# Mutating a minibinder against a Lysobacter META domain-containing protein

The target was a META domain-containing protein from an unclassified Lysobacter, possibly a single domain of it.

Target sequence: MKIQAAVLSCLLAGCAASQSGAPATSPPQLEGTTWSLATATDSKGVIAALVNKPGKPLSVQFEAGRIGVRETCNVLNGQYVLTGNTMKIDRMISTMMACEPALMQADSEIARQLEGSSKVDMAGEQLVLKTAQGATLSFDRK

Starting binder sequence: GSSNIVFYFRPPDAKLPVEATEEELREFLRTLDEEELEMALELFEEALEEGPPKNEENIEMEEEVIKILKEVLRERRA

The predicted pose of the binder on its target:
Amino acid sequence: MKIQAAVLSCLLAGCAASQSGAPATSPPQLEGTTWSLATATDSKGVIAALVNKPGKPLSVQFEAGRIGVRETCNVLNGQYVLTGNTMKIDRMISTMMACEPALMQADSEIARQLEGSSKVDMAGEQLVLKTAQGATLSFDRK
Amino acid sequence: GSSNIVFYFRPPDAKLPVEATEEELREFLRTLDEEELEMALELFEEALEEGPPKNEENIEMEEEVIKILKEVLRERRA
Repeated sequence: MKIQAAVLSCLLAGCAASQSGAPATSPPQLEGTTWSLATATDSKGVIAALVNKPGKPLSVQFEAGRIGVRETCNVLNGQYVLTGNTMKIDRMISTMMACEPALMQADSEIARQLEGSSKVDMAGEQLVLKTAQGATLSFDRK
Repeated sequence: GSSNIVFYFRPPDAKLPVEATEEELREFLRTLDEEELEMALELFEEALEEGPPKNEENIEMEEEVIKILKEVLRERRA
């Protein structure tokens, strides 16, 4: 008789070992951290405007209650409020330089993704934002 | 002329920046609260000092935006 190890793996993977009893005892400590974009996906797959932009991956920095975006065409900042694991940004402000279209598309897309409420998950070397627009943005610590 | 500075900004729902007149820029900036205006001013000043290399046209445009931001802030605080 073949008892599926998958059934036992399902119990191990889905249930007890990973998440039970792990209350949100401390909010993510975003202040003073800087992150480089690693992946960006939504329901349609990769968000090409963010991932395939020319140059280095874009970066985000959290400082003085603001999120800053660099390595795109313009520099962008927004005020953020973190309540538990929900980060809210009402508006992103950007400088106004004109660049090649792919870089300007990255500006527009990252501003669109960050505006609103995102769920924040920070674990060691990785930051994950699940945006109000339904995207998952994953970053590596710099 | 040198009096024709073209401003680019990203309206809501736009995928790319669009050109704006000085009056359109002022109208947009007046929709921001004082903390947003201060953040924008700091952002533009940082970009001039520490940002990527820019041609002179971009520098002139960003300096003019800084001037306008200071004017709108002064109006707000009056």

Every structure described here, and every gain, loss or lack of effect, was computed rather than measured.

1. Lys15Phe replaced a binder loop lysine whose backbone hydrogen-bonded to target Ser108. The modelled interface deteriorated, and the mutation was dropped. The variant could not be placed reliably on the target, so its contacts were unknown; an aromatic ring may have suited this loop less than a flexible polar chain.

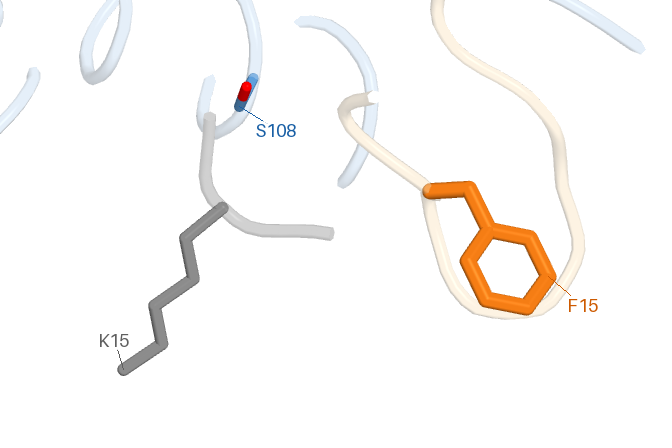
Lys15Phe overlaid on the earlier pose near target Ser108, with the old side chain gray, the new one orange and the target blue. These views use one predicted model apiece and draw its polar contacts as dashes; the discussion ignores those that don't recur across predictions.

2. Asn58Arg altered a residue in the binder's third helix that lay against target Met97. By the model, this variant was less likely to bind, and Asn58 stayed. No dependable binding arrangement emerged, perhaps because the long, charged arginine fitted poorly beside the methionine.

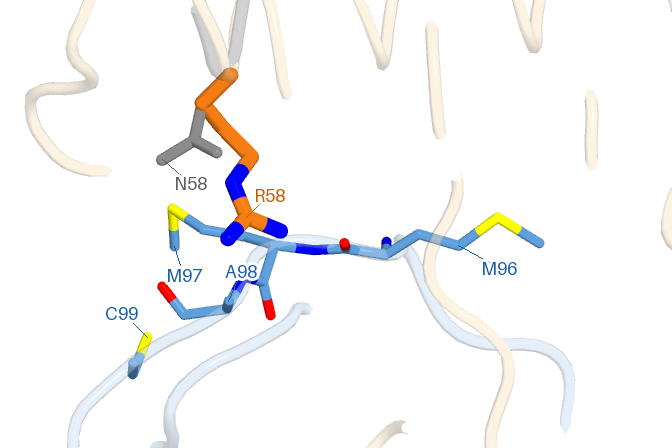
Asn58Arg overlaid on the earlier pose, with target Met96, Met97, Ala98 and Cys99.

3. Glu36Gln neutralized a glutamate in the binder's second helix that formed a salt bridge with target Arg91. The modelled interface deteriorated, so the glutamate was retained. The variant's placement was uncertain, but since the two side chains are similar in size, the missing charge was the likely cause.

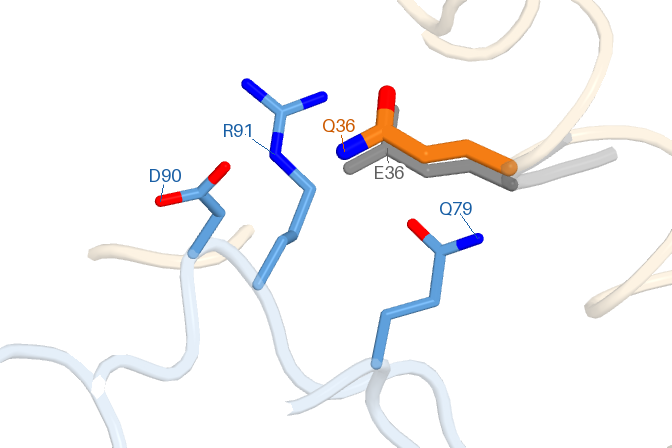
Glu36Gln with target Gln79, Asp90 and Arg91.

4. Pro52Ile changed a binder loop residue that had no lasting contact with the target. The modelled interface improved, making this the best design so far. Ile52 rested on target Val75 and Met97, probably covering a hydrophobic patch. Nearby, binder Glu50 gained a salt bridge with target Arg70, binder Pro53 replaced Lys54 against target Met97, and binder Asn58 hydrogen-bonded to the backbone of target Ala98.

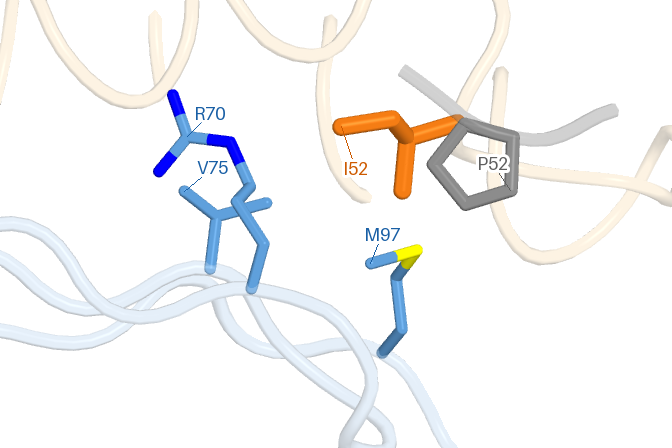
Pro52Ile with target Arg70, Val75 and Met97.

5. Lys15Gln returned to the binder lysine whose backbone bonded to target Ser108. The modelled interface was essentially unchanged, and the mutation was not adopted. Glutamine preserved the backbone hydrogen bond, suggesting that this position did not need a positive charge.

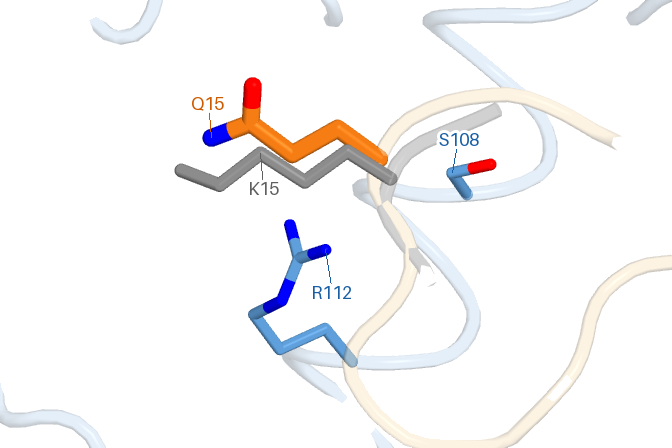
Lys15Gln with target Ser108 and Arg112.

6. Ala14Leu enlarged a binder loop residue that made no consistent target contact. The model judged the variant less likely to bind than the best design so far, and it was set aside. Leucine found no regular partner either, so the contacts did not explain the loss.

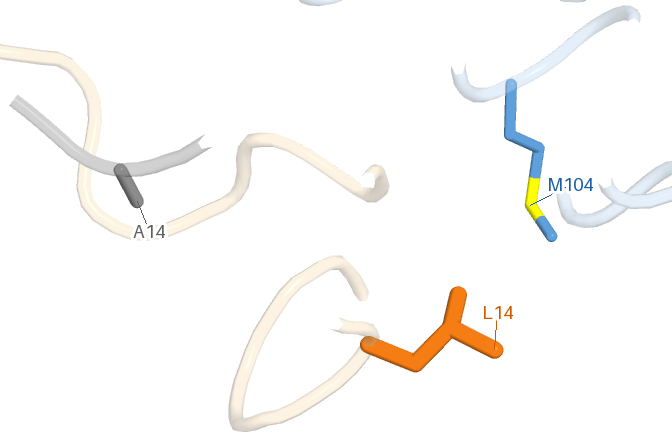
Ala14Leu near target Met104, with the old binder overlaid on the new pose.

7. Glu62Gly removed a side chain in the binder's third helix that touched target Thr95 and Met97 and hydrogen-bonded to the backbone of target Met96. The modelled interface deteriorated sharply, and the mutation was rejected. Glycine kept none of these contacts, and binder Asn58 lost its bond to target Ala98. Lost packing and glycine's tendency to loosen helices could both have contributed.

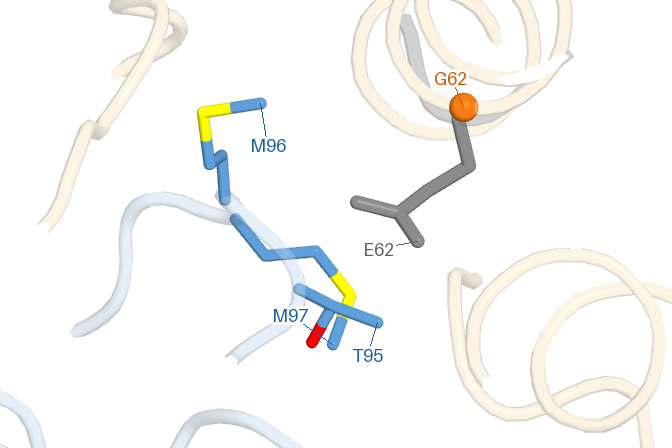
Glu62Gly with target Thr95, Met96 and Met97.

8. Phe9Leu + Leu43Phe + Glu62Phe changed three binder positions. Phe9, in the first strand, touched target Met96; Leu43, in the second helix, sat among target Val75, Leu76, Asn77, Ile93, Ser94 and Thr95; and Glu62 met target Thr95 through Met97. By the model, the combination was far less likely to bind, and it was discarded. No convincing complex was predicted. Phenylalanine may have overfilled the site of Leu43, but no single mutation could be blamed.

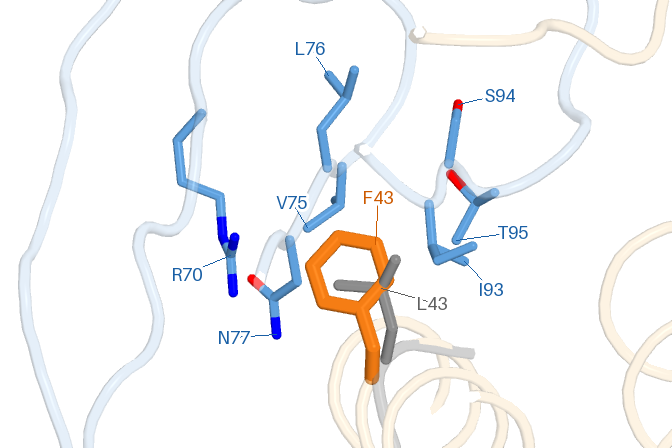
Leu43Phe overlaid on the earlier pose, with target residues including Val75, Asn77, Ile93 and Thr95.

9. Glu36Gln was tried again, now in the binder carrying Ile52, where Glu36 still paired with target Arg91. The modelled interface deteriorated, and Glu36 remained. This time the glutamine could be located, and it only grazed the arginine, supporting the inference that charge held the pair together.

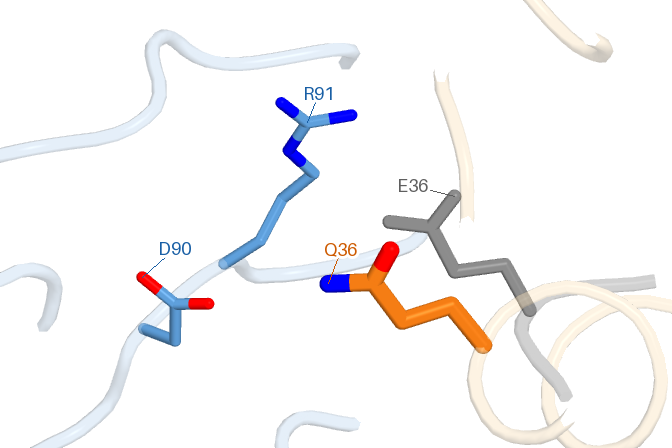
Glu36Gln with target Asp90 and Arg91.

10. Ala40Pro replaced an alanine in the binder's second helix that brushed target Ile93. A large deterioration of the modelled interface ruled it out. The binder had no well-defined position on the target. Proline lacks the amide hydrogen needed for helical bonding, so it probably distorted the helix presenting binder Met39 and Leu43.

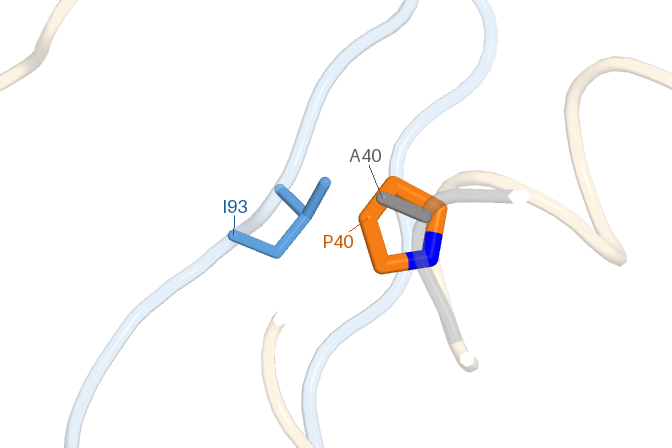
Ala40Pro overlaid on the earlier pose, with target Ile93.

11. Leu43His + Glu46Gln + Ile52Met altered the binder leucine lying between target segments Val75–Asn77 and Ile93–Thr95, a glutamate in marginal contact with target Arg70, and the isoleucine on target Val75 and Met97. The variant was much less likely to bind, by the model, and was not kept. Its contacts could not be assigned with confidence. Polar histidine in a partly hydrophobic site was a plausible cause, although the mutations were not tested separately.

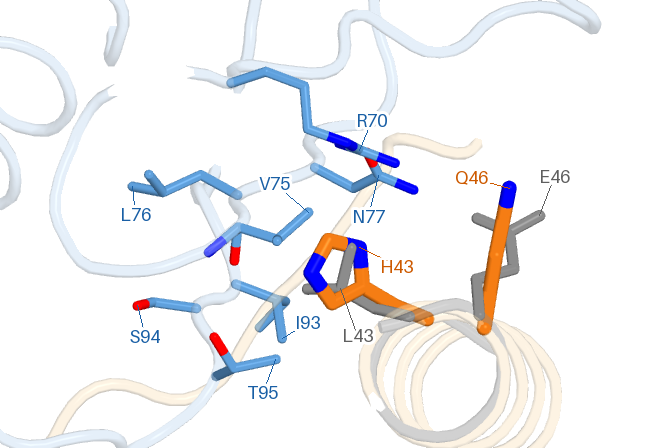
Leu43His + Glu46Gln overlaid on the earlier pose, with target residues including Arg70, Val75, Asn77 and Ile93.

12. Ile52Tyr put an aromatic ring at the binder loop position touching target Val75 and Met97. The modelled interface deteriorated greatly, leaving Ile52 in place. Tyrosine reached the same partners, but binder Glu50, Pro53 and Glu62 lost their contacts with target Arg70, Met97 and Thr95, respectively. The larger ring seemed to fit only by displacing its neighbors.

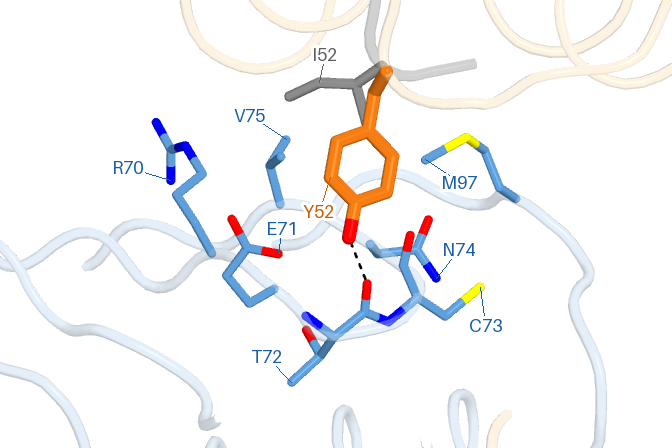
Ile52Tyr with target residues including Arg70, Val75 and Met97.

13. Phe44His changed a ring in the binder's second helix that lay along target Ser94, Thr95 and Met96. The model rated the variant more likely to bind, and it became the best design so far. His44 still touched target Thr95 and Met96 and hydrogen-bonded to the backbone of target Ser94, although binder Met61 left target Met97. A polar ring may have suited this stretch by satisfying a backbone group while retaining packing.

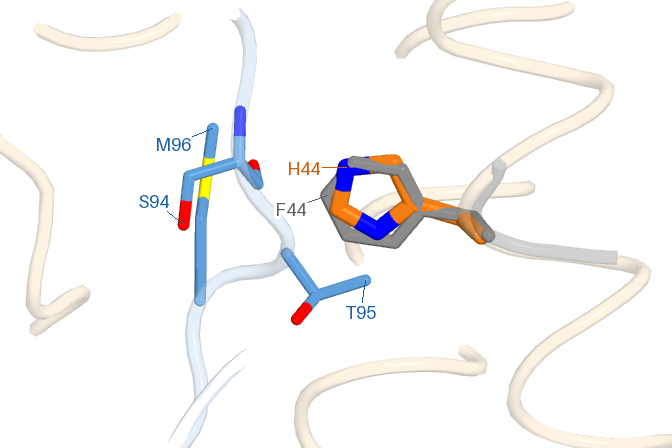
Phe44His with target Ser94, Thr95 and Met96.

14. Glu62Val replaced the binder glutamate that contacted target Thr95, Met97 and the Met96 backbone. The modelled interface improved, and the mutation was carried forward. Val62 touched only target Met97, which binder Ile52 no longer reached, while binder His44 gained a hydrogen bond to the backbone of target Met96. Taken with the glycine result, this suggested that a side chain against Met97 mattered more than the glutamate's own hydrogen bond.

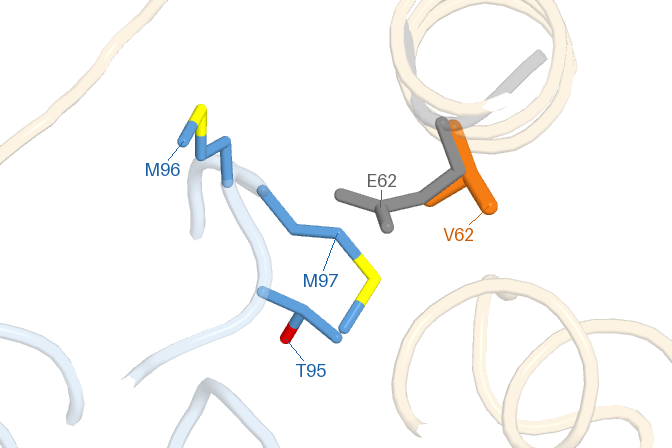
Glu62Val with target Thr95, Met96 and Met97.

15. Met39Asp + Ala47Phe + Val62Ile spanned the binder's second and third helices. Met39 stretched across target Arg66, Asn77, Gln79 and Ile93, Ala47 lightly touched target Val75 and Thr95, and Val62 met target Met97. The modelled interface deteriorated severely, and all three were dropped. Asp39 scarcely reached target Arg66, Ile62 skimmed target Met96 and Met97, and Phe47 pressed against target Val75, Thr95 and Met97. Binder Tyr8 and Pro17 gained contacts, but binder Glu42, Ile52 and Pro53 lost theirs with target Arg66, Val75 and Met97, respectively. Lost methionine packing or crowding by the ring may have been responsible, though the effects could not be separated.

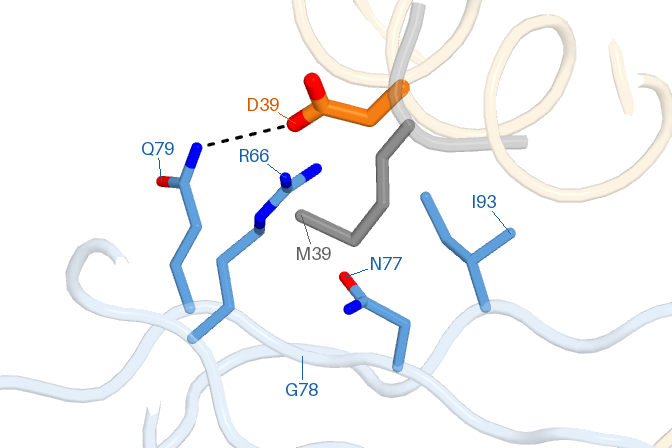
Met39Asp with target Arg66, Asn77, Gly78, Gln79 and Ile93.

16. Ile5Val + Leu25Val + Met61Val shortened three binder side chains. Ile5, in a loop, had no stable target contact, whereas Leu25 and Met61, in the first and third helices, touched target Met96. This variant was more likely to bind, by the model, and became the best design so far. Val5 still lacked a partner, and the other valines stayed on Met96. Binder Phe7 now touched that methionine, while binder Tyr8 made a backbone-to-backbone hydrogen bond with it and reached target Met104. Binder His44 lost its bond to target Met96, and binder Glu36 its contact with target Ile93. Smaller side chains may have let the binder's strand approach more closely, but the credit belonged to the set.

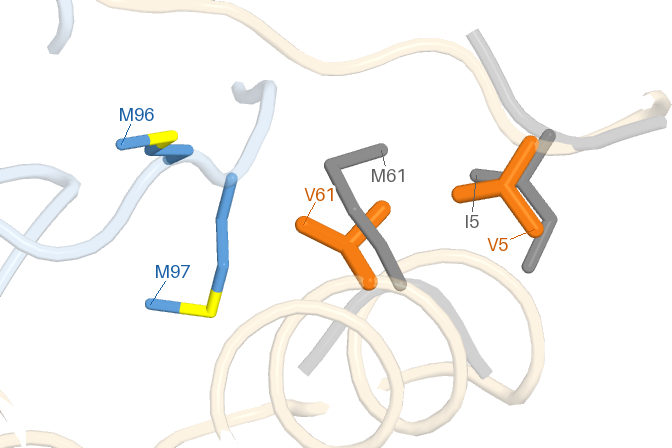
Ile5Val + Met61Val with target Met96 and Met97.

17. Glu42Tyr replaced a glutamate in the binder's second helix that was salt-bridged to target Arg66. The modelled interface deteriorated, so Glu42 was kept. Tyrosine made no persistent target contact and apparently offered nothing in exchange for the charge pair.

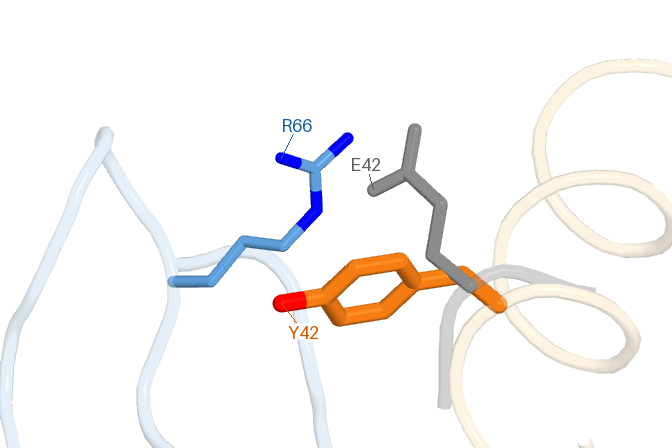
Glu42Tyr with target Arg66.

18. Glu35Lys reversed a charge in the binder's second helix, at a residue in glancing contact with target Gln79. By the model, binding was about as likely as before, and the best design so far stood. Lysine touched Gln79 just as lightly, suggesting that charge mattered little here.

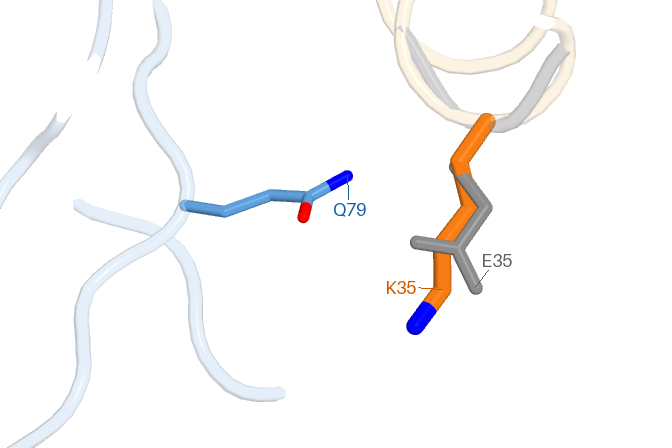
Glu35Lys with target Gln79.

The best design overall came from trial 16 and carried Ile5Val + Leu25Val + Phe44His + Pro52Ile + Met61Val + Glu62Val. Its interface was confidently predicted, and by the model it was far more likely to bind than the starting design.

Final binder sequence: GSSNVVFYFRPPDAKLPVEATEEEVREFLRTLDEEELEMALELHEEALEEGIPKNEENIEVVEEVIKILKEVLRERRA

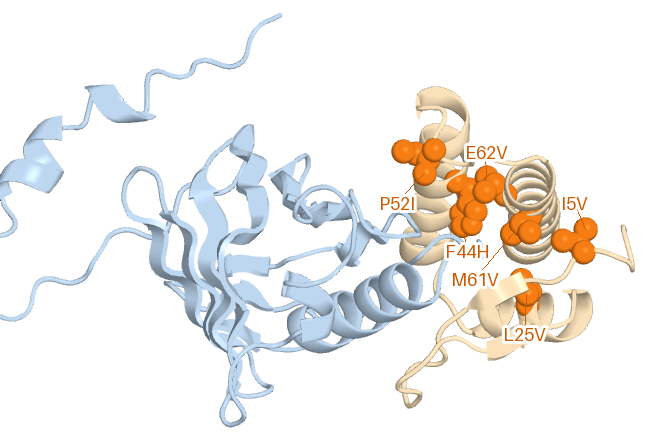
The final complex, with the target pale blue, the binder pale orange and the mutated side chains as orange spheres.

The predictions favored a binder that surrounded target Met96 and Met97 with mostly hydrophobic groups. Binder Phe7, Phe9, Val25 and Val61 met the former, aided by the Tyr8 backbone, while binder Pro53, Asn58 and Val62 met the latter. Alongside, the favored binder used aliphatic Met39, Leu43 and Ile52 to cover the surface around target Val75, Asn77 and Ile93, and a small polar ring, His44, against target Thr95. The predictions also favored acidic binder residues at positions 36 and 42, facing target Arg91 and Arg66, while binder Glu46 and Glu50 paired with target Arg70. They disfavored removing the charge at binder position 36 or 42, placing proline at 40 or glycine at 62, and introducing leucine at 14, aromatic rings at 15 or 52, or arginine at 58.